Substitutions in a minibinder designed against TsaE

The target is TsaE, a tRNA threonylcarbamoyladenosine biosynthesis protein from Treponema sp. J25. Its site comprises exposed β-strands near the end of the chain, the adjoining loops and nearby helical residues. No affinity has been measured here, so all structures and outcomes are computed predictions.

Target sequence: MTQWGRWIGERLTQGEVLALYGGLGVGKTTLVRGIAEALHVQEPVTSPTYTIINEYEGDMPIYHIDAYRLRGSDDAFSIGIEDYLYGNGICIIEWAERIQEVLPAEAISVDISIIGETDRLLTLTHPRFMV

Starting binder, 89 residues: SKIYMVSYPPLKIINGKIIMSEKERKLLVDVVAELAEENIKKIKNPKIRKEQAEKTKKKLEELKKIKYFPDFSKVRDEIFAEIIKNFGQ

Folding the sequences together gives this model.
């Protein structure tokens, strides 16, 4: 999972939004650690489940958002999510289905599913990541 | 461990919902079917393996009809959860 996080991170450009989908324990935060590593983040990457938003500094600002506790667009707007979505950094959203309606149309979607004991399927929906 | 990656063109987003075209559904169903068949072979008991293959075939037909990606992903996850549950059999 970390290696694919690095692969994605190497291909992200400033201002992009990455929407992560998948259930508990599929590897979303591990993927974010790989992305942060590729962008040279020096601080530990942790799940923002309670903080809702963690900010890191790497090659560019990284806004790590966990939408699990958000109930929809009203909650997203109350935390000022537009400043992160249209900001000058990379915006990475775990549990993105909770706030689907506020996401920009150009957001990169990554769905992680369990297909075996240790095997995962990553489904990407952006032309630049076609494999 | 293996991580499989599938990518496809930008999906239509209608009212904040990811909607798959017929082409995208067919491609993703074929990927799911191939991976499911591969994992079903890990089930040791031939009777259980055959029963799981029949259940999976029915759910794959259901997948072909689902345009809304979150609903698609739910049924896909059920397929693999059922297969994995039988790995010790």
């Amino acid at each position: 999972m970390t290696q694919w996080g690095r692969w994605i991170g190497e291909r992200l450009t400033q201002g992009e939004v990455l929407a992560l989908y998948g259930g508990l324990g599929v590897g979303k935060t591990t993927l974010v650690r790989g992305i942060a590593e590729a962008l040279h983040v020096q601080e530990p990457v942790t799940s923002p489940t309670y903080t809702i938003i963690n900010e890191y500094e790497g090659d560019m600002p990284i806004y790590h958002i966990d939408a699990y506790r958000l109930r929809g667009s009203d909650d997203a707007f109350s935390i000022g999510i537009e400043d992160y979505l249209y900001g000058n950094g990379i915006c990475i959203i775990e549990w993105a289905e909770r706030i689907q309606e506020v996401l920009p149309a150009e957001a990169i979607s990554v769905d992680i599913s369990i297909i075996g004991e240790t095997d995962r399927l990553l489904t990407l929906t952006h032309p630049r990541f076609m494999v | 461990s293996k991580i499989y990656m599938v990518s496809y063109p930008p999906l239509k987003i209608i009212n904040g919902k990811i909607i798959m075209s017929e082409k995208e559904r067919k491609l993703l169903v074929d990927v799911v079917a191939e991976l499911a068949e591969e994992n079903i072979k890990k089930i040791k008991n031939p009777k259980i393996r055959k029963e799981q293959a029949e259940k999976t075939k029915k759910k794959l037909e259901e997948l072909k009809k689902i345009k809304y990606f979150p609903d698609f992903s739910k049924v896909r996850d059920e397929i693999f959860a059922e297969i994995i549950k039988n790995f010790g059999q």

The binder's first strand pairs with the target's strand through backbone hydrogen bonds to R120, L122 and L124, while its first and third helices lie over the neighbouring surface. Each candidate is made from the running best, initially the starting binder, and compared with it.

The first candidate, F80Y/I84V, alters the third helix, where F80 rests on target I115 and I84 on target I115 and G116. Computed binding goes down, and the starting design is retained. No reliable complex is predicted. Adding a hydroxyl and removing a methyl group may both weaken the nonpolar cover over I115, but their effects cannot be separated.

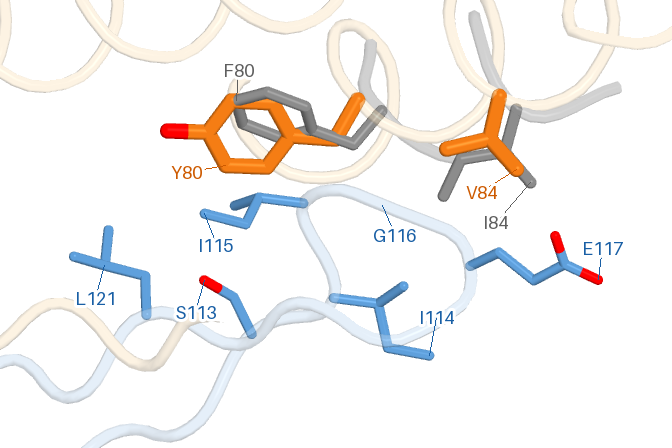
F80Y/I84V near target I115 and G116, with old side chains in gray, new ones in orange and target residues in blue. These views use one predicted model apiece and draw its polar contacts as dashes; the text goes by what most predictions agree on, which may be fewer bonds.

In S7Q/N39Q, the strand residue being replaced, S7, touches target L124 and M130 and hydrogen bonds to the backbone of F129, M130 and V131; N39, in the first helix, bonds to the backbone of target I115. The pair outperforms the start in silico and becomes the running best. Q7 keeps the bonds to F129 and M130 and also packs against F129, while Q39 lies on I115 and bonds to target D119. Glutamine's extra reach plausibly allows packing and hydrogen bonding together, at either position or both.

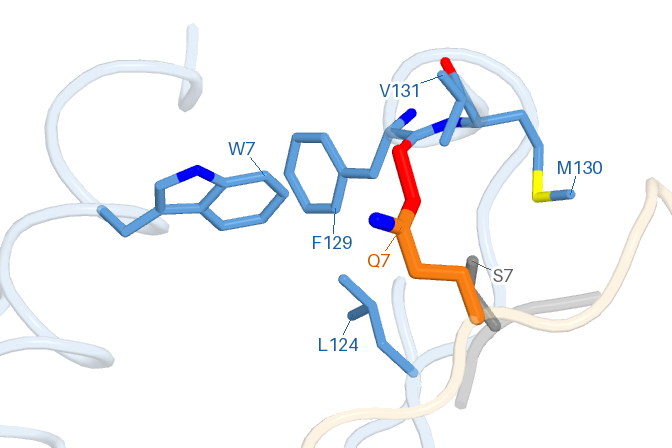
S7Q beside target L124, F129, M130 and V131.

I13K/N15G changes the loop after the strand, where I13 grazes target A105 and N15 has no lasting contact. This candidate is a better predicted binder and is carried forward. K13 brushes target Q100, P104 and A105, G15 stays clear, and binder V6 now meets target T123. Such light contacts explain little, although lysine may suit an exposed position and glycine may ease the turn.

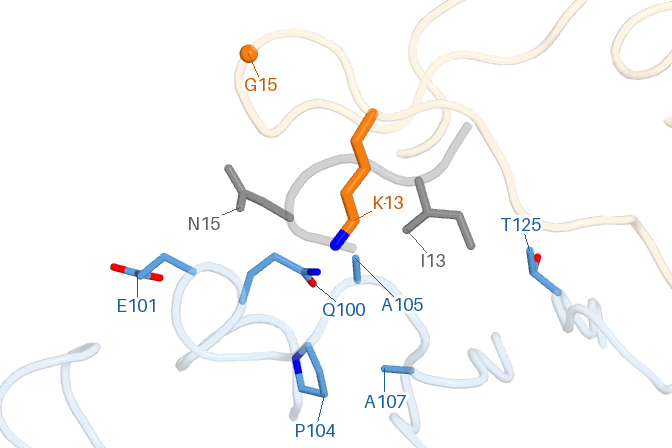
I13K/N15G near target Q100, P104 and A105.

Y4G removes the side chain of a binder strand residue that packs on target I115 and pairs through its backbone with R120 and L122. Computed binding falls sharply, and the substitution is dropped. The model finds no dependable placement for the binder. Glycine can still form backbone hydrogen bonds, so the likely causes are the lost ring over I115 and a floppier strand.

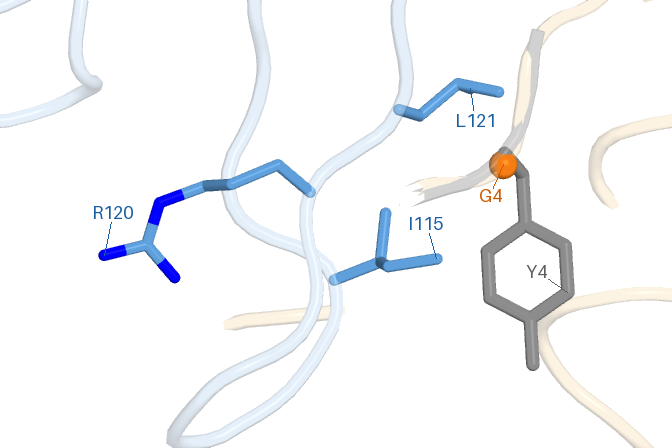
Y4G beside target I115, R120 and L121.

L35R/Q39K puts positive charges in the first helix, where L35 covers target I115 and L121, and Q39 touches I115 and bonds to D119. The pair is expected to reduce affinity greatly and is set aside. Its bound position is uncertain. Lysine might in principle pair with D119, but burying arginine against two aliphatic residues is probably costly; neither substitution is tested alone.

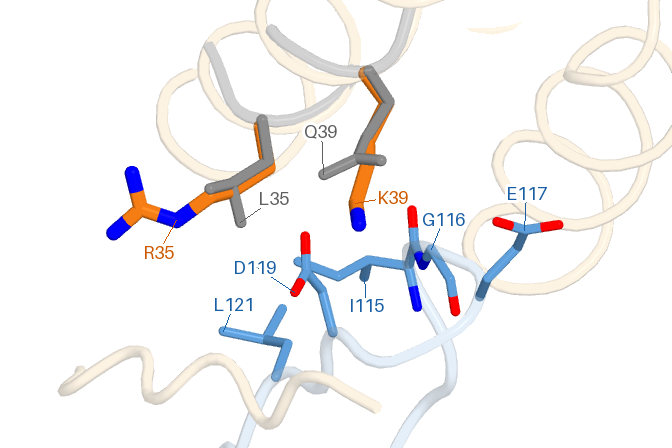
L35R/Q39K laid onto the earlier design's pose, near target I115, D119 and L121.

Q39N/R76E shortens the binder glutamine that contacts target I115 and D119, and reverses the charge of R76, a third-helix residue in a salt bridge with target D111. It underperforms in silico by a wide margin, leaving the running best unchanged. No credible complex emerges. Since the starting design accommodates N39, repulsion between E76 and D111 is the more likely cause.

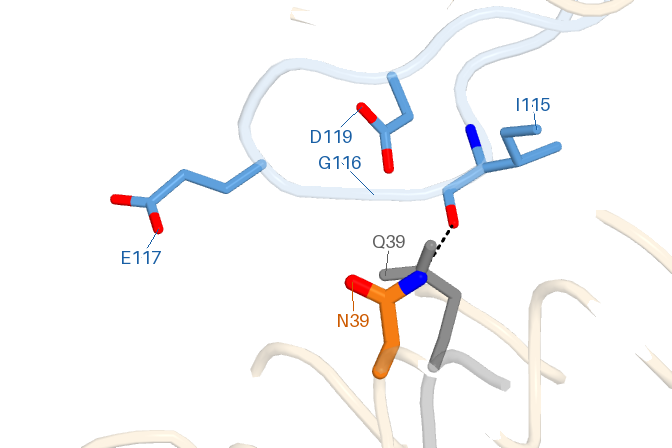
Q39N near target I115 and D119.

P10V/Q52I replaces a loop proline lying against target H126 and P127, together with a second-helix glutamine that makes no regular target contact. Computed binding goes up, and both are kept. V10 packs on target T125 and H126 and forms a backbone hydrogen bond with H126, while I52 stays off the interface. Unlike proline, valine has a backbone NH and favors extended conformations, so it may prolong the strand pairing, though I52 could also contribute.

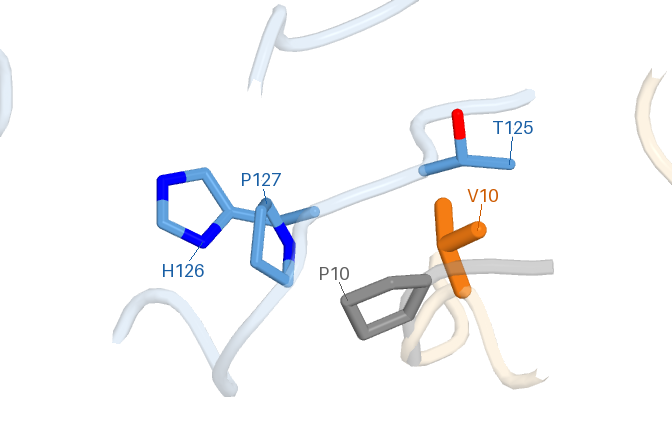
P10V beside target T125, H126 and P127.

M5F/Q7A concerns two strand residues: binder M5 sits among target W4, W7, L122 and L124, and binder Q7 touches L124 and bonds to the backbone of M130. The result is a poorer predicted binder, which is not adopted. F5 keeps the methionine's partners and adds V131, and A7 touches L124, F129 and V131 without the hydrogen bond. Binder I3 also loses its bond to target W4 and its packing on R120. The rigid ring may displace the strand, or the missing amide may matter.

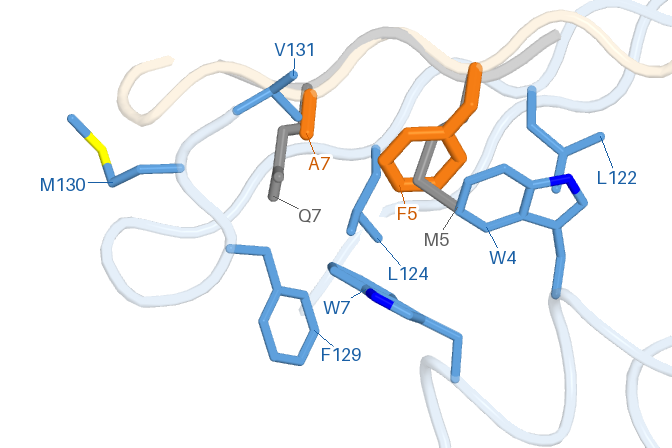
M5F/Q7A among target W4, W7, L122, L124 and M130.

E51K reverses a charge in the second helix, at a residue with no persistent target contact. Computed binding is essentially unchanged, so E51 stays. K51 likewise remains away from the target, and binder L11 takes over from V10 against target T125. This charge appears to matter little.

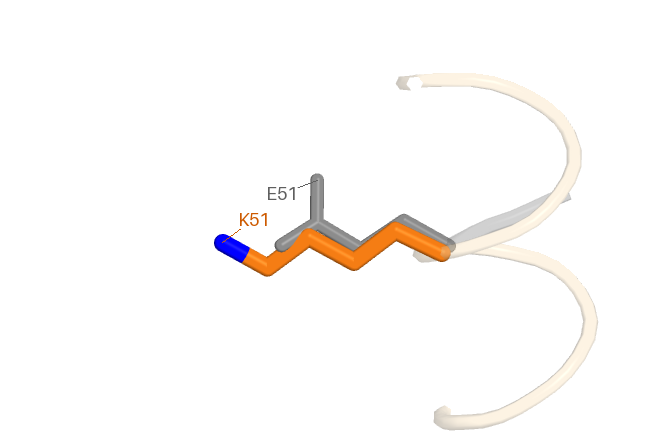
E51K, with no target residue close enough to be drawn.

V31L/F87L enlarges a first-helix valine with no regular target contact and replaces the third-helix ring that rests on target G116 and E117. The candidate underperforms in silico and is discarded. L31 only grazes target L121, L87 retains only E117, and the salt bridge from binder K42 to target D119 disappears. Either substitution might shift the helices against this loop.

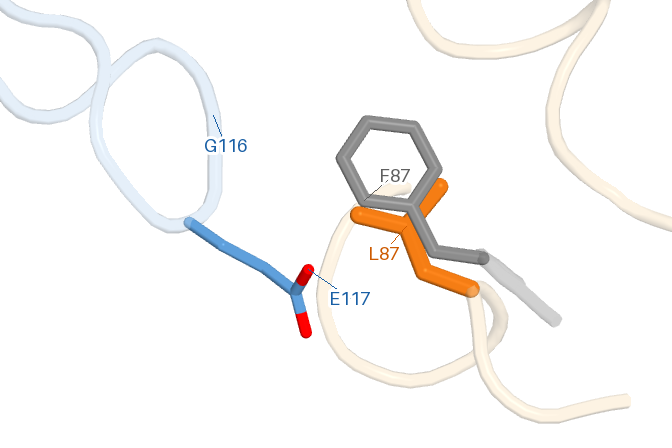
F87L beside target G116 and E117.

I14E/L63A changes a loop isoleucine and a second-helix leucine, neither in sustained contact with the target. The pair is expected to enhance affinity and enters the running best. The new residues also stay off the interface, but binder L11 now packs on target P127, and binder V31 on L121. The benefit is presumably indirect, perhaps through a small adjustment of the fold.

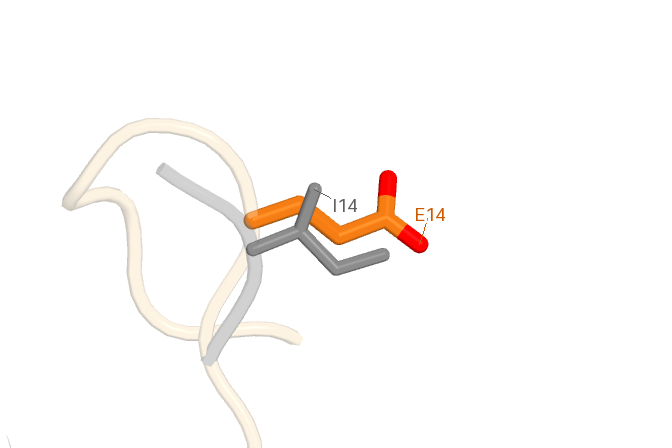
I14E, with no target residue near enough to be shown.

In V6N/L11Y, the outgoing V6 pairs with the backbone of target L122 and L124 and packs on T123, while loop residue L11 touches target P127. This is a much poorer predicted binder and goes no further. N6 keeps the backbone bonds but loses T123, and Y11 merely brushes A105. Binder M5 also parts from target W7, and binder V31 from L121. Asparagine favors strands less than valine does, which may contribute, as may the bulk of tyrosine.

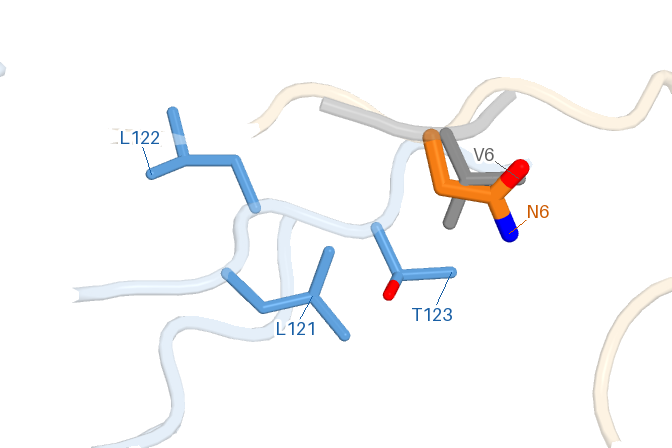
V6N beside target L121, L122 and T123.

I3F/V6M replaces two β-branched strand residues. Binder I3 packs on target M1, W4 and R120 and has a backbone hydrogen bond to W4; V6 pairs with L122 and L124 and touches T123. Computed binding drops steeply, and neither is retained. F3 keeps the packing but loses the hydrogen bond, while M6 keeps valine's contacts. Binder L11 and V31 lose their contacts with target P127 and L121. The larger side chains may seat the strand differently; both candidates lacking V6 fare poorly, but each carries another change.

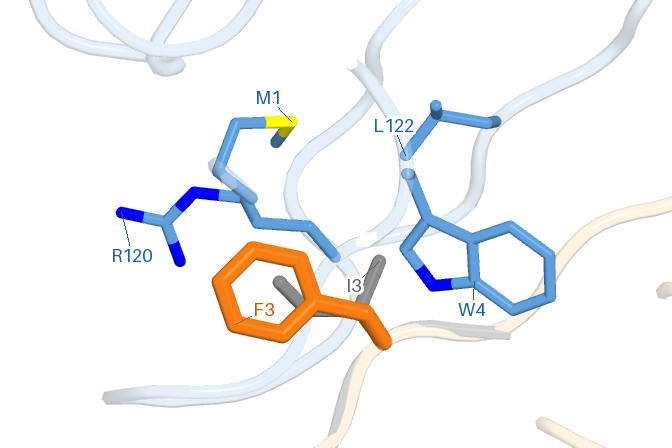
I3F among target M1, W4, R120 and L122.

R76A truncates the third-helix arginine, which at this stage forms a salt bridge with target D111 and both packs on and bonds to S113. The substitution is expected to reduce affinity substantially, so arginine stays. A76 has no lasting target contact, and a new hydrogen bond from binder S73 to D111 evidently does not compensate. This single change suggests that the long, positively charged side chain matters, consistent with the earlier candidate containing R76E.

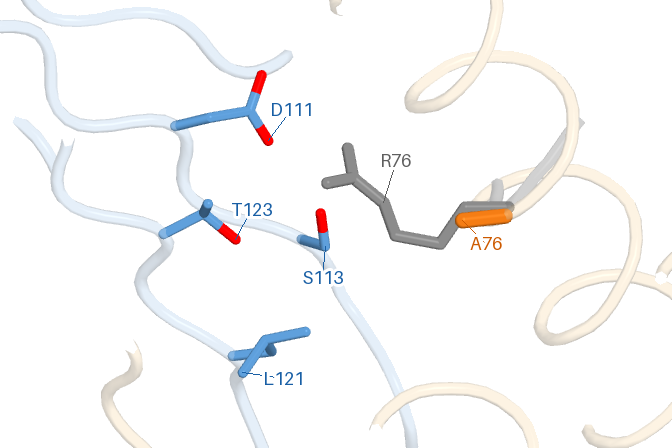
R76A near target D111 and S113.

P9D replaces the proline just after the strand, which lightly touches target H126 and P127. It outperforms the running best in silico and succeeds it. D9 itself only grazes H126, but binder Y8 gains packing on target L124, and binder I84 on I115, while L11 leaves P127. Releasing proline's backbone constraint may let the strand settle more closely.

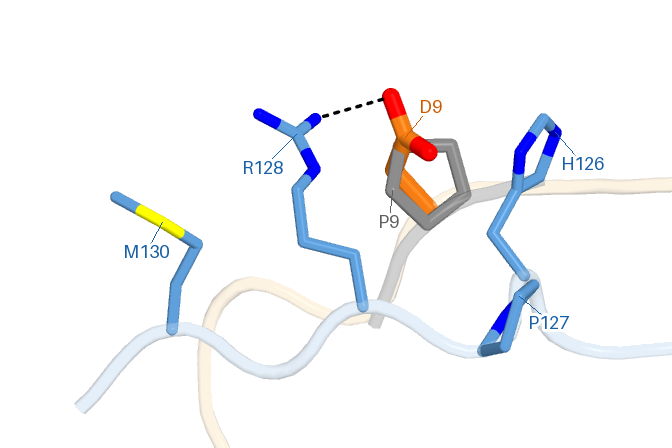
P9D near target H126, P127 and R128.

F69L removes a third-helix ring that packs on target D111 and T123. The candidate binds far less well in the prediction and is rejected. L69 makes no steady contact, and binder Y8, V10 and K13 lose interactions with target L124, T125 and A105, respectively. Leucine is probably too short to reach this surface, and the ring may also brace the neighbouring strand and loop.

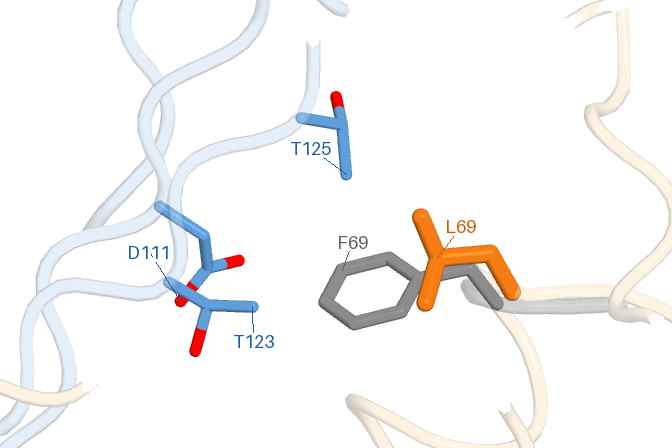
F69L near target D111, T123 and T125.

F69Y/F87Y adds hydroxyls to two third-helix rings, F69 against target D111 and T123, and F87 against target E117. Computed binding stays about level, and the phenylalanines are retained. Both tyrosines preserve the packing, and Y69 adds a hydrogen bond to D111. Together with F69L, this suggests that the ring is what counts at position 69; the new bond may only repay the cost of displacing water.

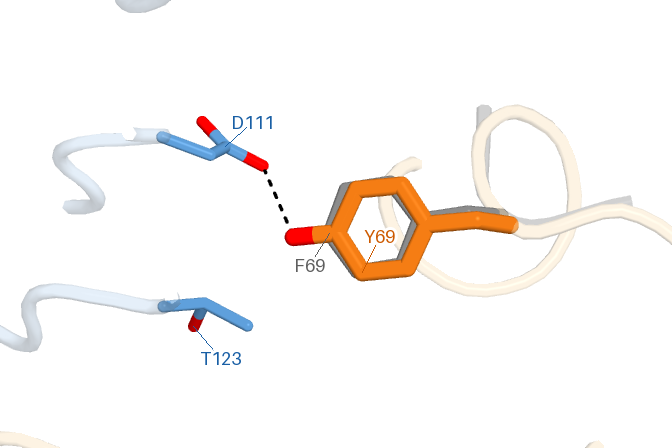
F69Y beside target D111 and T123.

The best design overall is the candidate that introduced P9D, carrying S7Q/P9D/P10V/I13K/I14E/N15G/N39Q/Q52I/L63A. It is a far better predicted binder than the start, and its interface is modelled with confidence.

Final binder: SKIYMVQYDVLKKEGGKIIMSEKERKLLVDVVAELAEEQIKKIKNPKIRKEIAEKTKKKLEEAKKIKYFPDFSKVRDEIFAEIIKNFGQ

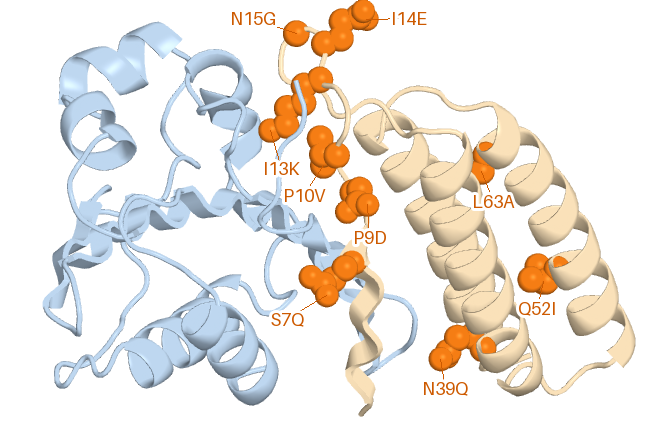
The whole final complex, with the target in pale blue, the binder in pale orange and side chains that differ from the start as orange spheres.

The predictions favor a binder that extends the target's sheet, pairing its residues 2 to 8 with the stretch from R120 to H126. That strand does best with tyrosine at 4 over target I115, β-branched residues at 3 and 6, methionine at 5 against target W4 and W7, and glutamine at 7. Aspartate at 9 and valine at 10 are preferred to the prolines. On the helices, the favored arrangement has nonpolar L35, F80 and I84 covering target I115, Q39 and K42 meeting target D119, an aromatic ring at 69 over target D111 and T123, and arginine at 76 paired with D111.

The clearest things to avoid, each shown by a single substitution, are glycine at binder position 4, leucine at 69 and alanine at 76. Paired substitutions give less certain grounds for avoiding charge at 35, an acid at 76, bulkier rings at 3 and 5, and replacement of V6. Throughout, the predictions favor preserving the strand pairing and its supporting helix contacts over adding bulk or isolated hydrogen bonds.